# Mutating a minibinder against a Ponticaulis SMI1/KNR4 family protein

The target was an SMI1/KNR4 family protein from Ponticaulis, or possibly one domain of it.

Target sequence: MSQNEKYLAQCEPASEPQIRELETTIGFNLPPAYRTFLQTVNGFAIREKYSEPFRVPAYDKDFLLNQFYALSEEHRFLDIYETRDSLLASVPNWLLPIADWSGAEPTYLLDLRPEKSGAIYAQIIDDYPYNANPPFTPEEMWPDKAPDDVSEAHLEELETYWYICEDINALLRLARVAL

The starting design was a 94-residue minibinder: MFKFEFNDEGNILIIRASIVPVEDEEDKRRGKRKIRVLVFLINDDGSSEDYEFFFSTRNPKFVKALKEILEELGRDKLVELAKSGKLSEALAEV

A model of the two together, with the target as the first chain:
């Protein structure tokens, strides 16, 4: 991997202690495919000109993705912790941000619940269609619910969450990322 | 979180904005929100600089206002303001 013009940034694989620390911090064990991704590849950023939009069969729209977050102190703009902390007010604790388009939306979110096996959603809040700023805190989004009581159906009703695929390996295939 | 980016072939400005807890009791009474802004300046070699700023606003449409101001200022001015510590001032009217 010494040469690959398509990469703006690449991180070293994450260590087992780094991954265990993440799991302790978020309060969930990582889905196995995502755990393997961090251990073998970790995050990276691909230059936009080498990234092409992809389609999900269920939708008539293009999706953009060119960077995956990382357990790394070298590339702070890819830091999983910083990205998660920025979203804590707007997502339930069972979703982990894992990827995006050059720091913009969509933001790709990993379902941490064991029974979901690492399902991936895309979040696009900036284009909320109904003449209002989208809510940015759980209190604003669901004034009658605690943040962690927000269900998948509530997220889908907001039209800002899009189911994409079953796990990170499927996401990498959709985005045509060769590891 | 609100995300915004400027991309100039290999040089990227990423701006992330999020709502954080309000600590000032007067601001709480006034219904103000505290906004944390992170700016990443990413060089063509993947190295980066980052800057953190805060501002407060009562504007219920601050995301739209923020996007409009960021687009009006443009990349070069935003870099200048971030590096000089004046970005909070520039965003005071959001």
């Amino acid at each position: 991997m010494s040469q690959n013009e398509k990469y703006l940034a690449q991180c070293e694989p994450a260590s087992e202690p780094q991954i265990r620390e993440l799991e302790t911090t978020i309060g969930f064990n990582l889905p196995p495919a995502y755990r393997t991704f961090l251990q073998t590849v970790n995050g990276f950023a691909i230059r936009e000109k080498y990234s092409e939009p992809f389609r999900v069969p269920a939708y008539d729209k293009d999706f953009l993705l060119n960077q995956f977050y990382a357990l790394s102190e070298e590339h702070r703009f890819l830091d999983i912790y910083e990205t998660r902390d920025s979203l804590l007010a707007s997502v339930p604790n069972w979703l982990l941000p894992i990827a995006d388009w050059s720091g913009a939306e969509p933001t790709y979110l990993l379902d941490l619940r064991p029974e979901k096996s690492g399902a991936i959603y895309a979040q696009i809040i900036d284009d909320y269609p109904y003449n209002a700023n989208p809510p940015f805190t759980p209190e604003e989004m669901w004034p009658d619910k605690a943040p962690d009581d927000v269900s998948e159906a509530h997220l889908e009703e907001l039209e800002t969450y899009w189911y994409i695929c079953e796990d990170i390996n499927a996401l990498l295939r959709l985005a045509r990322v060769a590891l | 979180m609100f995300k915004f980016e400027f991309n100039d072939e290999g040089n990227i400005l990423i701006i992330r904005a999020s709502i954080v807890p309000v600590e000032d009791e007067e601001d709480k009474r006034r219904g103000k929100r505290k906004i944390r802004v992170l700016v990443f300046l990413i060089n063509d070699d993947g190295s980066s600089e980052d800057y953190e700023f805060f501002f407060s606003t009562r504007n219920p449409k601050f995301v739209k206002a923020l996007k409009e101001i960021l687009e009006e200022l443009g990349r070069d001015k935003l870099v200048e303001l971030a590096k000089s510590g004046k970005l909070s001032e520039a965003l005071a009217e959001v």

The site on the target combined a helical stretch carrying R76, F77, E82 and T83, strand residues such as L8 and D100, and several loops. One loop presented the charged pair R47 and E48, and another the small residues S102, G103 and A104. The binder met this mixed surface mainly with its strands.

None of these binders was made or assayed, so all structures and binding outcomes are computed predictions. Each variant was built on the best design so far, called the baseline, and every mutation was in the binder.

## I14->Q

Grafting I14->Q onto the starting design improved its predicted grip on the target. On the binder's second strand, isoleucine had rested against target S102 and G103. Glutamine kept that packing and added hydrogen bonds to target Q67 and the backbone of S102, suggesting that an amide suited this polar spot better than a hydrocarbon. Nearby, binder R16 exchanged a salt bridge with target D100 for a hydrogen bond to target T83. This variant became the baseline.

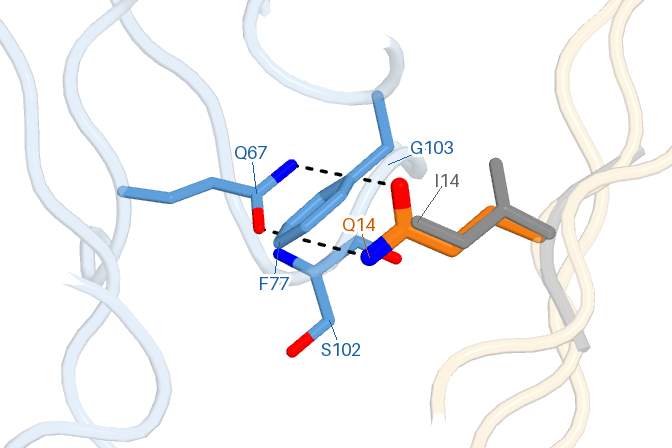
I14->Q beside target Q67, F77, S102 and G103, with the old side chain gray, the new one orange and target residues blue. Here and below, any dashes link polar atoms that lie close in one sampled model; the description keeps to bonds found in a majority of the models.

## M1->F, F4->L and F40->L

Put simply, M1->F, F4->L and F40->L made the modelled binder stick less tightly. Its first residue left target S86 and L87 for F136. On the third strand, binder F40 had lain against target R76 and F77, whereas leucine reached only F77. Binder position 4 stayed marginal, and the hydrogen bonds to target Q67 and T83 disappeared. No single mutation could be blamed, and none was kept.

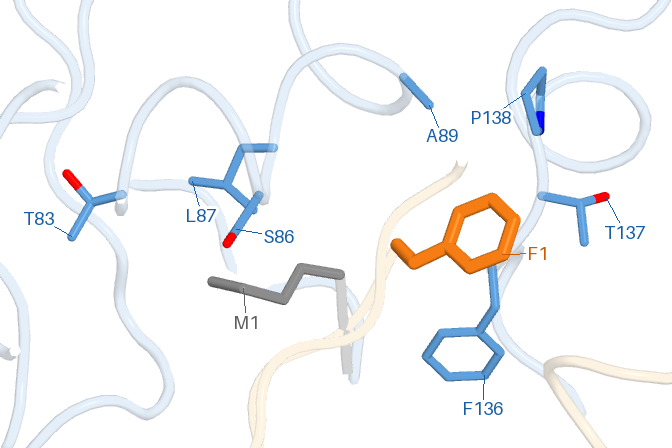
M1->F with target residues including S86, L87 and F136.

## G46->M

Predicted binding by the G46->M variant trailed that of the baseline. On the binder's fourth strand, methionine preserved the backbone hydrogen bond to target H75 and added packing against target Y7, L8 and A9. However, binder Q14 lost its hydrogen bond to target S102, and binder D44 its backbone bond to target R47. Making room for a side chain may have disturbed more useful contacts, and glycine stayed.

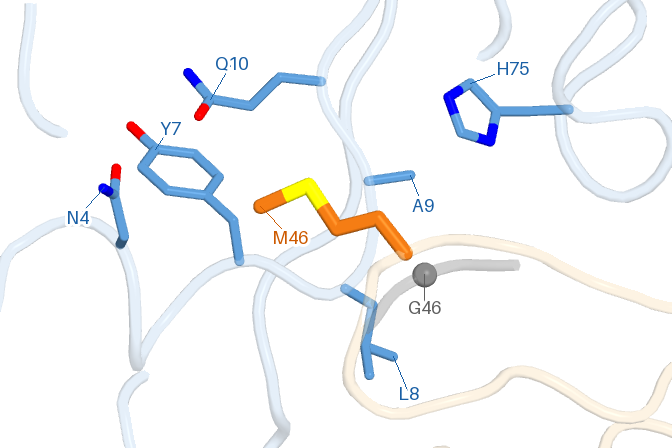
G46->M near target Y7, L8, A9 and H75.

## E5->R and F62->W

Adding E5->R and F62->W to the baseline strengthened its computed hold. On the first strand, binder E5 had placed a negative charge near target E48. Arginine turned that repulsion into a salt bridge and lay against target W101, S102 and A104. In the second helix, binder F62 had contacted target F136, while tryptophan only grazed target E157. Binder I19 and R33 also lost their contacts with target F136 and E140, respectively. The charge reversal offered a plausible explanation, but it was never tried alone. Both mutations were carried forward.

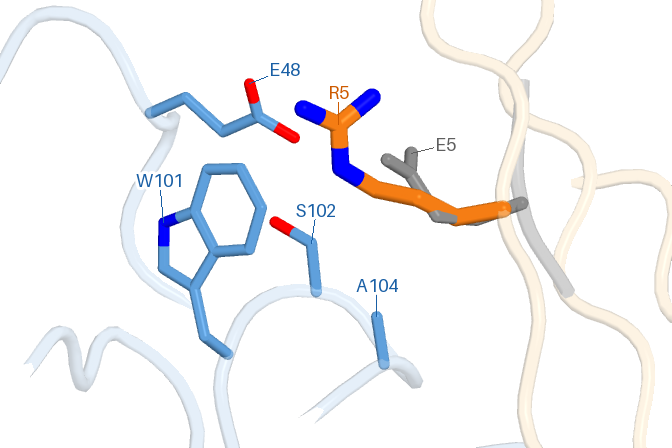
E5->R with target E48, W101, S102 and A104.

## G46->P

G46->P made the binder stick less tightly in the prediction. Proline touched target L8, but the backbone hydrogen bond to target H75 was gone. Proline restricts the backbone and lacks an amide hydrogen. Since methionine had also fared worse while keeping that bond, the shared problem may have been the loss of glycine's small size or flexibility. The mutation was dropped.

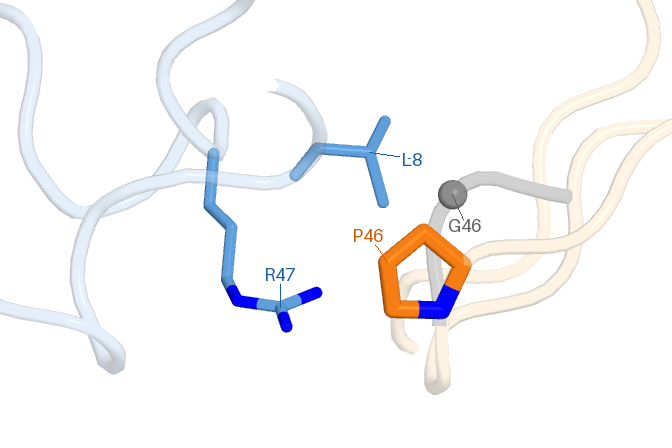
G46->P beside target L8 and R47.

## R36->K and V63->R

Computed binding with R36->K and V63->R resembled that of the baseline. On the binder's third strand, lysine maintained arginine's salt bridge to target E82. In the second helix, binder V63 had only skimmed target E157, while arginine reached target I125 and formed salt bridges with E105 and D126. Exposed charges give up favorable contact with water when they pair, which may explain the lack of a clear gain. The baseline stood.

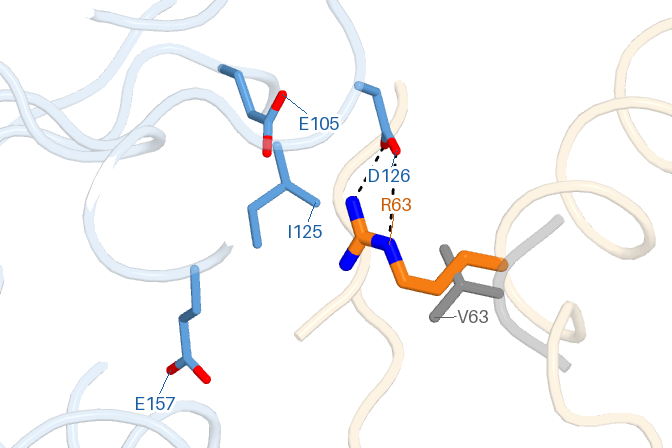
V63->R among target E105, I125, D126 and E157.

## E9->D, R36->K and R58->P

Introducing E9->D, R36->K and R58->P left the predicted grip about the same. Binder positions 9 and 58 lay in loops, with no lasting target contact before or after, and K36 again preserved the salt bridge to target E82. The similar contacts fitted the similar outcome, and none of the mutations was retained.

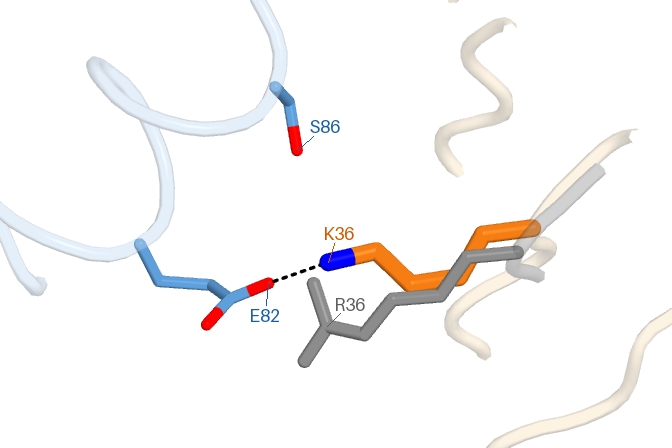
R36->K near target E82 and S86.

## V63->R

On its own, V63->R left the modelled binder sticking much as before. Arginine again replaced a glancing contact with target E157 by packing against target I125 and pairing with D126. A new salt bridge was thus not enough to improve this baseline, which kept its valine.

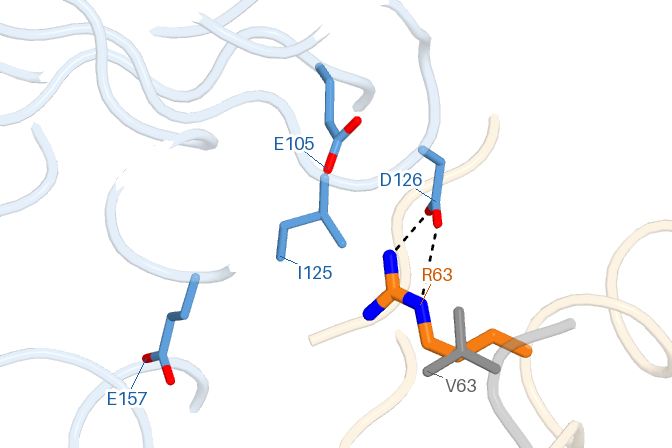
V63->R with target E105, I125, D126 and E157.

## R16->Y

Predicted binding by the R16->Y variant fell short of the baseline's. On the second strand, binder R16 had hydrogen-bonded to target T83 and the backbone of F77. Tyrosine kept the backbone bond but merely leaned against target T83 and G103. The binder shifted, and its K67 gained a salt bridge to target D126. A rigid, neutral ring seemed a poor substitute for arginine's flexible reach and multiple hydrogen-bond donors, and it was not kept.

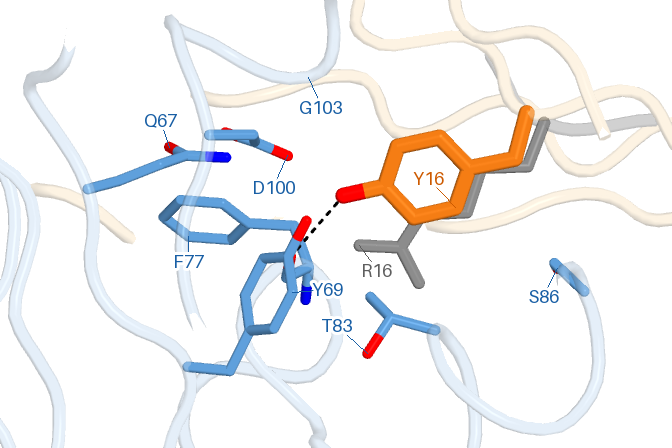
R16->Y with target residues including F77, T83, D100 and G103.

## R16->T

Placing R16->T on the baseline loosened its computed grip. Threonine made neither of arginine's hydrogen bonds and only brushed target S86, probably because it was too short. Binder K67 again paired with target D126 without making up the difference. Both replacements at this position had lost the positive charge and the bond to target T83, and arginine remained.

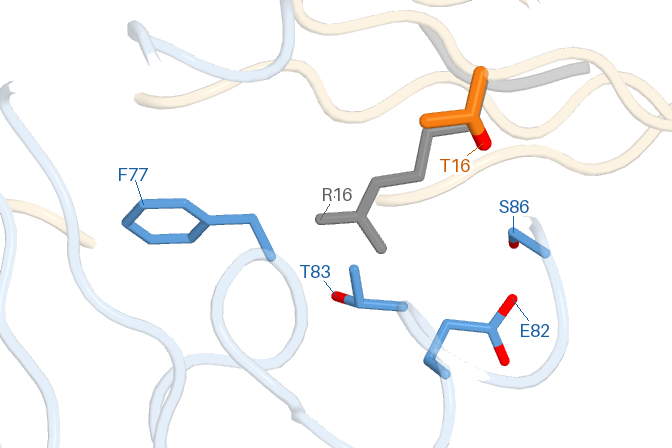
R16->T near target F77, E82, T83 and S86.

## I42->K and P60->A

Together, I42->K and P60->A were predicted to make the binder stick far less tightly. On the third strand, binder I42 had nestled against the hydrophobic target residues L8 and F77. Lysine replaced that packing with a hydrogen bond to the L8 backbone. In a binder loop, alanine lost proline's contact with target E156. The binder moved, breaking hydrogen bonds from its N7 to target E48 and from its Q14 to target S102, although its D8 and L13 found new contacts. A charge on a greasy patch was the likelier cause, though neither mutation was isolated. Both were discarded.

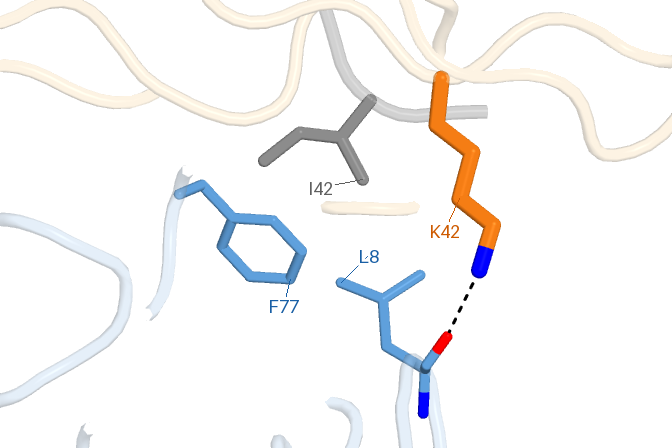
I42->K beside target L8 and F77.

## K3->S, R33->L and N43->M

Modelled binding with K3->S, R33->L and N43->M lagged behind the baseline's. On the first strand, binder K3 had formed a salt bridge with target D100 and hydrogen bonds with Y69 and T107. Serine managed only a bond to the backbone of target G103, and the binder settled differently. Binder positions 33 and 43 had little or no target contact either way, which pointed to the lost lysine network without proving it responsible. The baseline was unchanged.

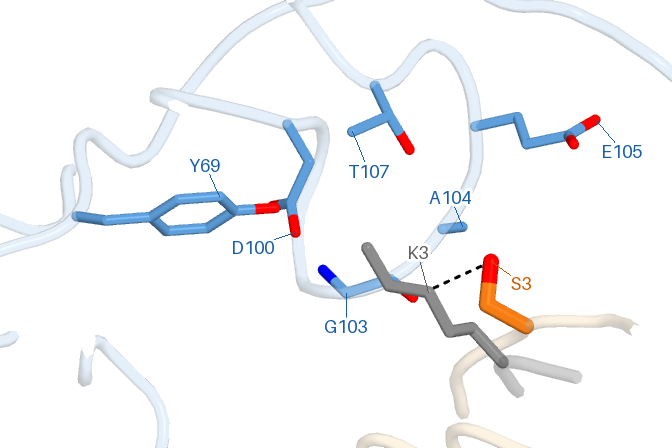
K3->S with target residues including Y69, D100, G103 and T107.

## Q14->T

Grafting Q14->T onto the baseline left its expected grip about the same. Threonine still touched target G103 but lacked glutamine's hydrogen bonds to target Q67 and S102. The binder repositioned, and its K3 gained a bond to the backbone of target A104, perhaps in compensation. Glutamine stayed, although its particular bonds appeared dispensable with this smaller polar residue in its place.

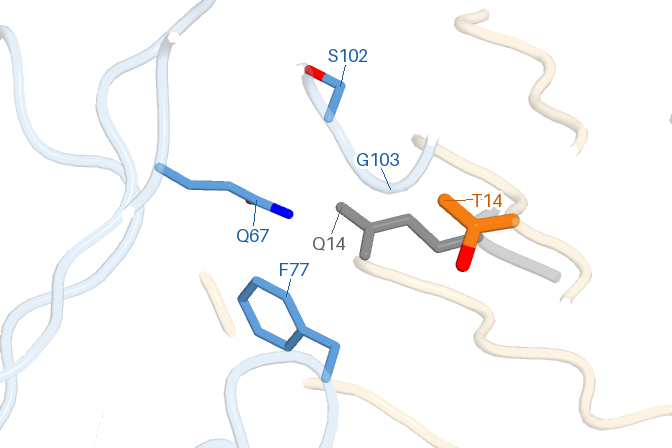
Q14->T beside target Q67, F77, S102 and G103.

## Q14->I and I69->L

In short, Q14->I and I69->L made the binder stick less tightly in the model. The restored isoleucine lay against target F77, S102 and G103 without glutamine's hydrogen bonds, and binder G46 lost its bond to target H75. Binder position 69, in the second helix, had no persistent target contact with either residue. The result agreed with the first variant in suggesting a preference for polarity at binder position 14. Neither mutation was kept.

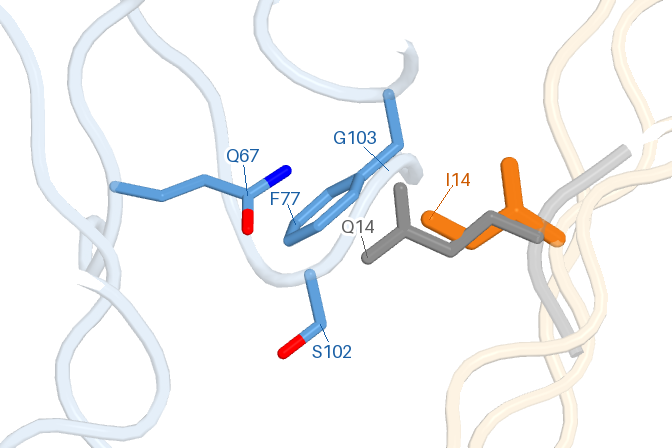
Q14->I with target Q67, F77, S102 and G103.

## F4->V, I19->L and V63->R

Predicted binding with F4->V, I19->L and V63->R surpassed that of the baseline. Binder R63 again traded valine's faint contact with target E157 for I125 and D126, and binder K3 gained a hydrogen bond to the backbone of target A104. On the binder's strands, position 4 still only grazed the target near G103, and position 19 lost a slight touch on target A89. Because V63->R alone had made no clear difference, the gain presumably needed one or both strand mutations, but their contacts did not explain how. All three entered the baseline.

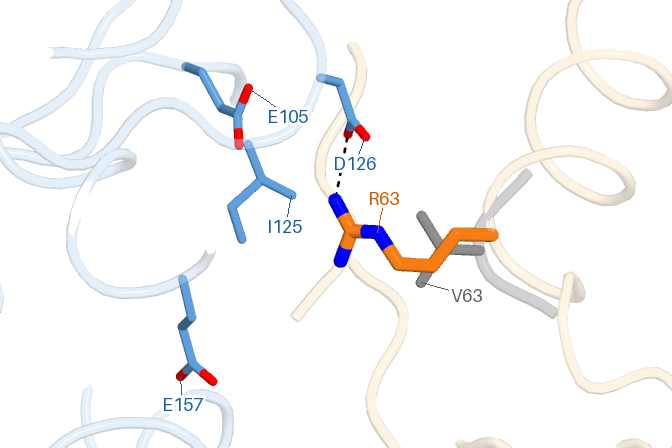
V63->R alongside target E105, I125, D126 and E157.

## I15->Y and F40->Y

Adding I15->Y and F40->Y greatly loosened the predicted grip. Binder Y40 lay against target R76 and F77 as phenylalanine had, and binder position 15, on the second strand, still scarcely reached target G103. Despite some contacts gained elsewhere, binder K3 lost its hydrogen bonds to target A104 and T107 and its packing against D100. The added bulk may have distorted the binder's sheet, but contacts at the mutated positions did not account for so large a loss. Both mutations were rejected.

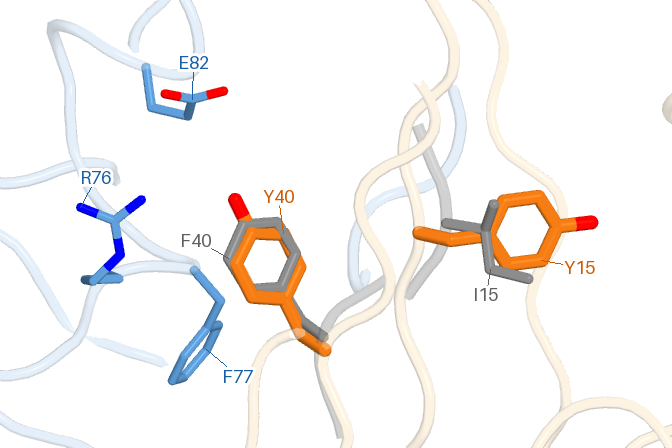
F40->Y and I15->Y with target R76, F77 and E82.

## R36->K

By itself, R36->K was predicted to make the binder stick less tightly. Arginine's salt bridge to target E82 dwindled to a passing contact. Lysine had kept that bridge in the earlier combinations, where outcomes were about level, so its shorter reach may have made the pairing depend on the surrounding design. Arginine was retained.

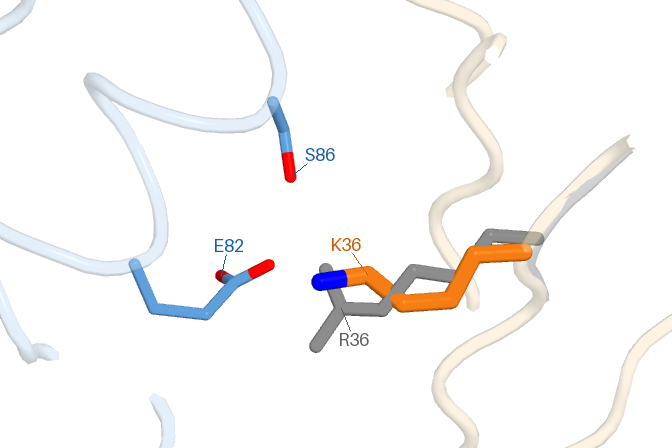
R36->K beside target E82 and S86.

## The resulting design

The best design overall carried F4->V, E5->R, I14->Q, I19->L, F62->W and V63->R. Its predicted binding was far better than the starting design's, and its interface was modelled with confidence.

Final sequence: MFKVRFNDEGNILQIRASLVPVEDEEDKRRGKRKIRVLVFLINDDGSSEDYEFFFSTRNPKWRKALKEILEELGRDKLVELAKSGKLSEALAEV

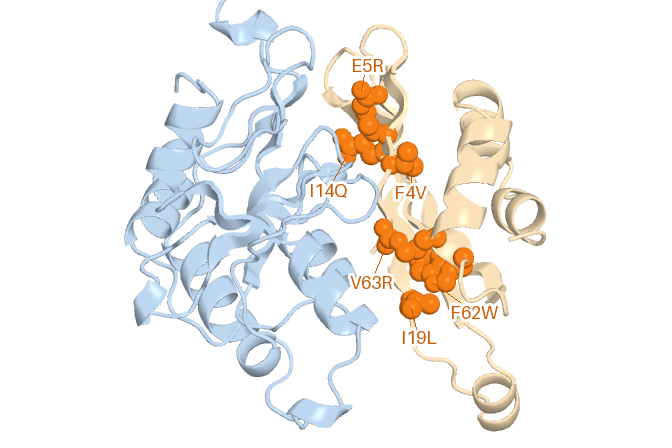
The final complex, with the target pale blue, the binder pale orange and side chains that differ from the start as orange spheres.

## What this target wants from a binder

The predictions favored long, positive side chains along the binder's strands: K3 for target D100, Y69 and T107, R5 for target E48, R16 for target T83 and the F77 backbone, and R36 for target E82. At binder position 14, facing target S102 and G103, they preferred a polar residue, with glutamine and threonine about equal.

They also favored keeping the binder's hydrophobic F40 and I42 against the target patch formed by L8, R76 and F77. Binder D44 and D50 paired with target R47 and R76, though neither was varied. Binder R63 reached target D126, but accompanied an improvement only alongside F4->V and I19->L.

The predictions argued against methionine or proline at binder position 46, tyrosine or threonine at 16 and, in the final design, lysine at 36. Evidence from combined mutations was less certain, but it also discouraged shortening binder K3, placing an acid opposite target E48, putting a charge at binder position 42, and introducing tyrosines at binder positions 15 and 40 together.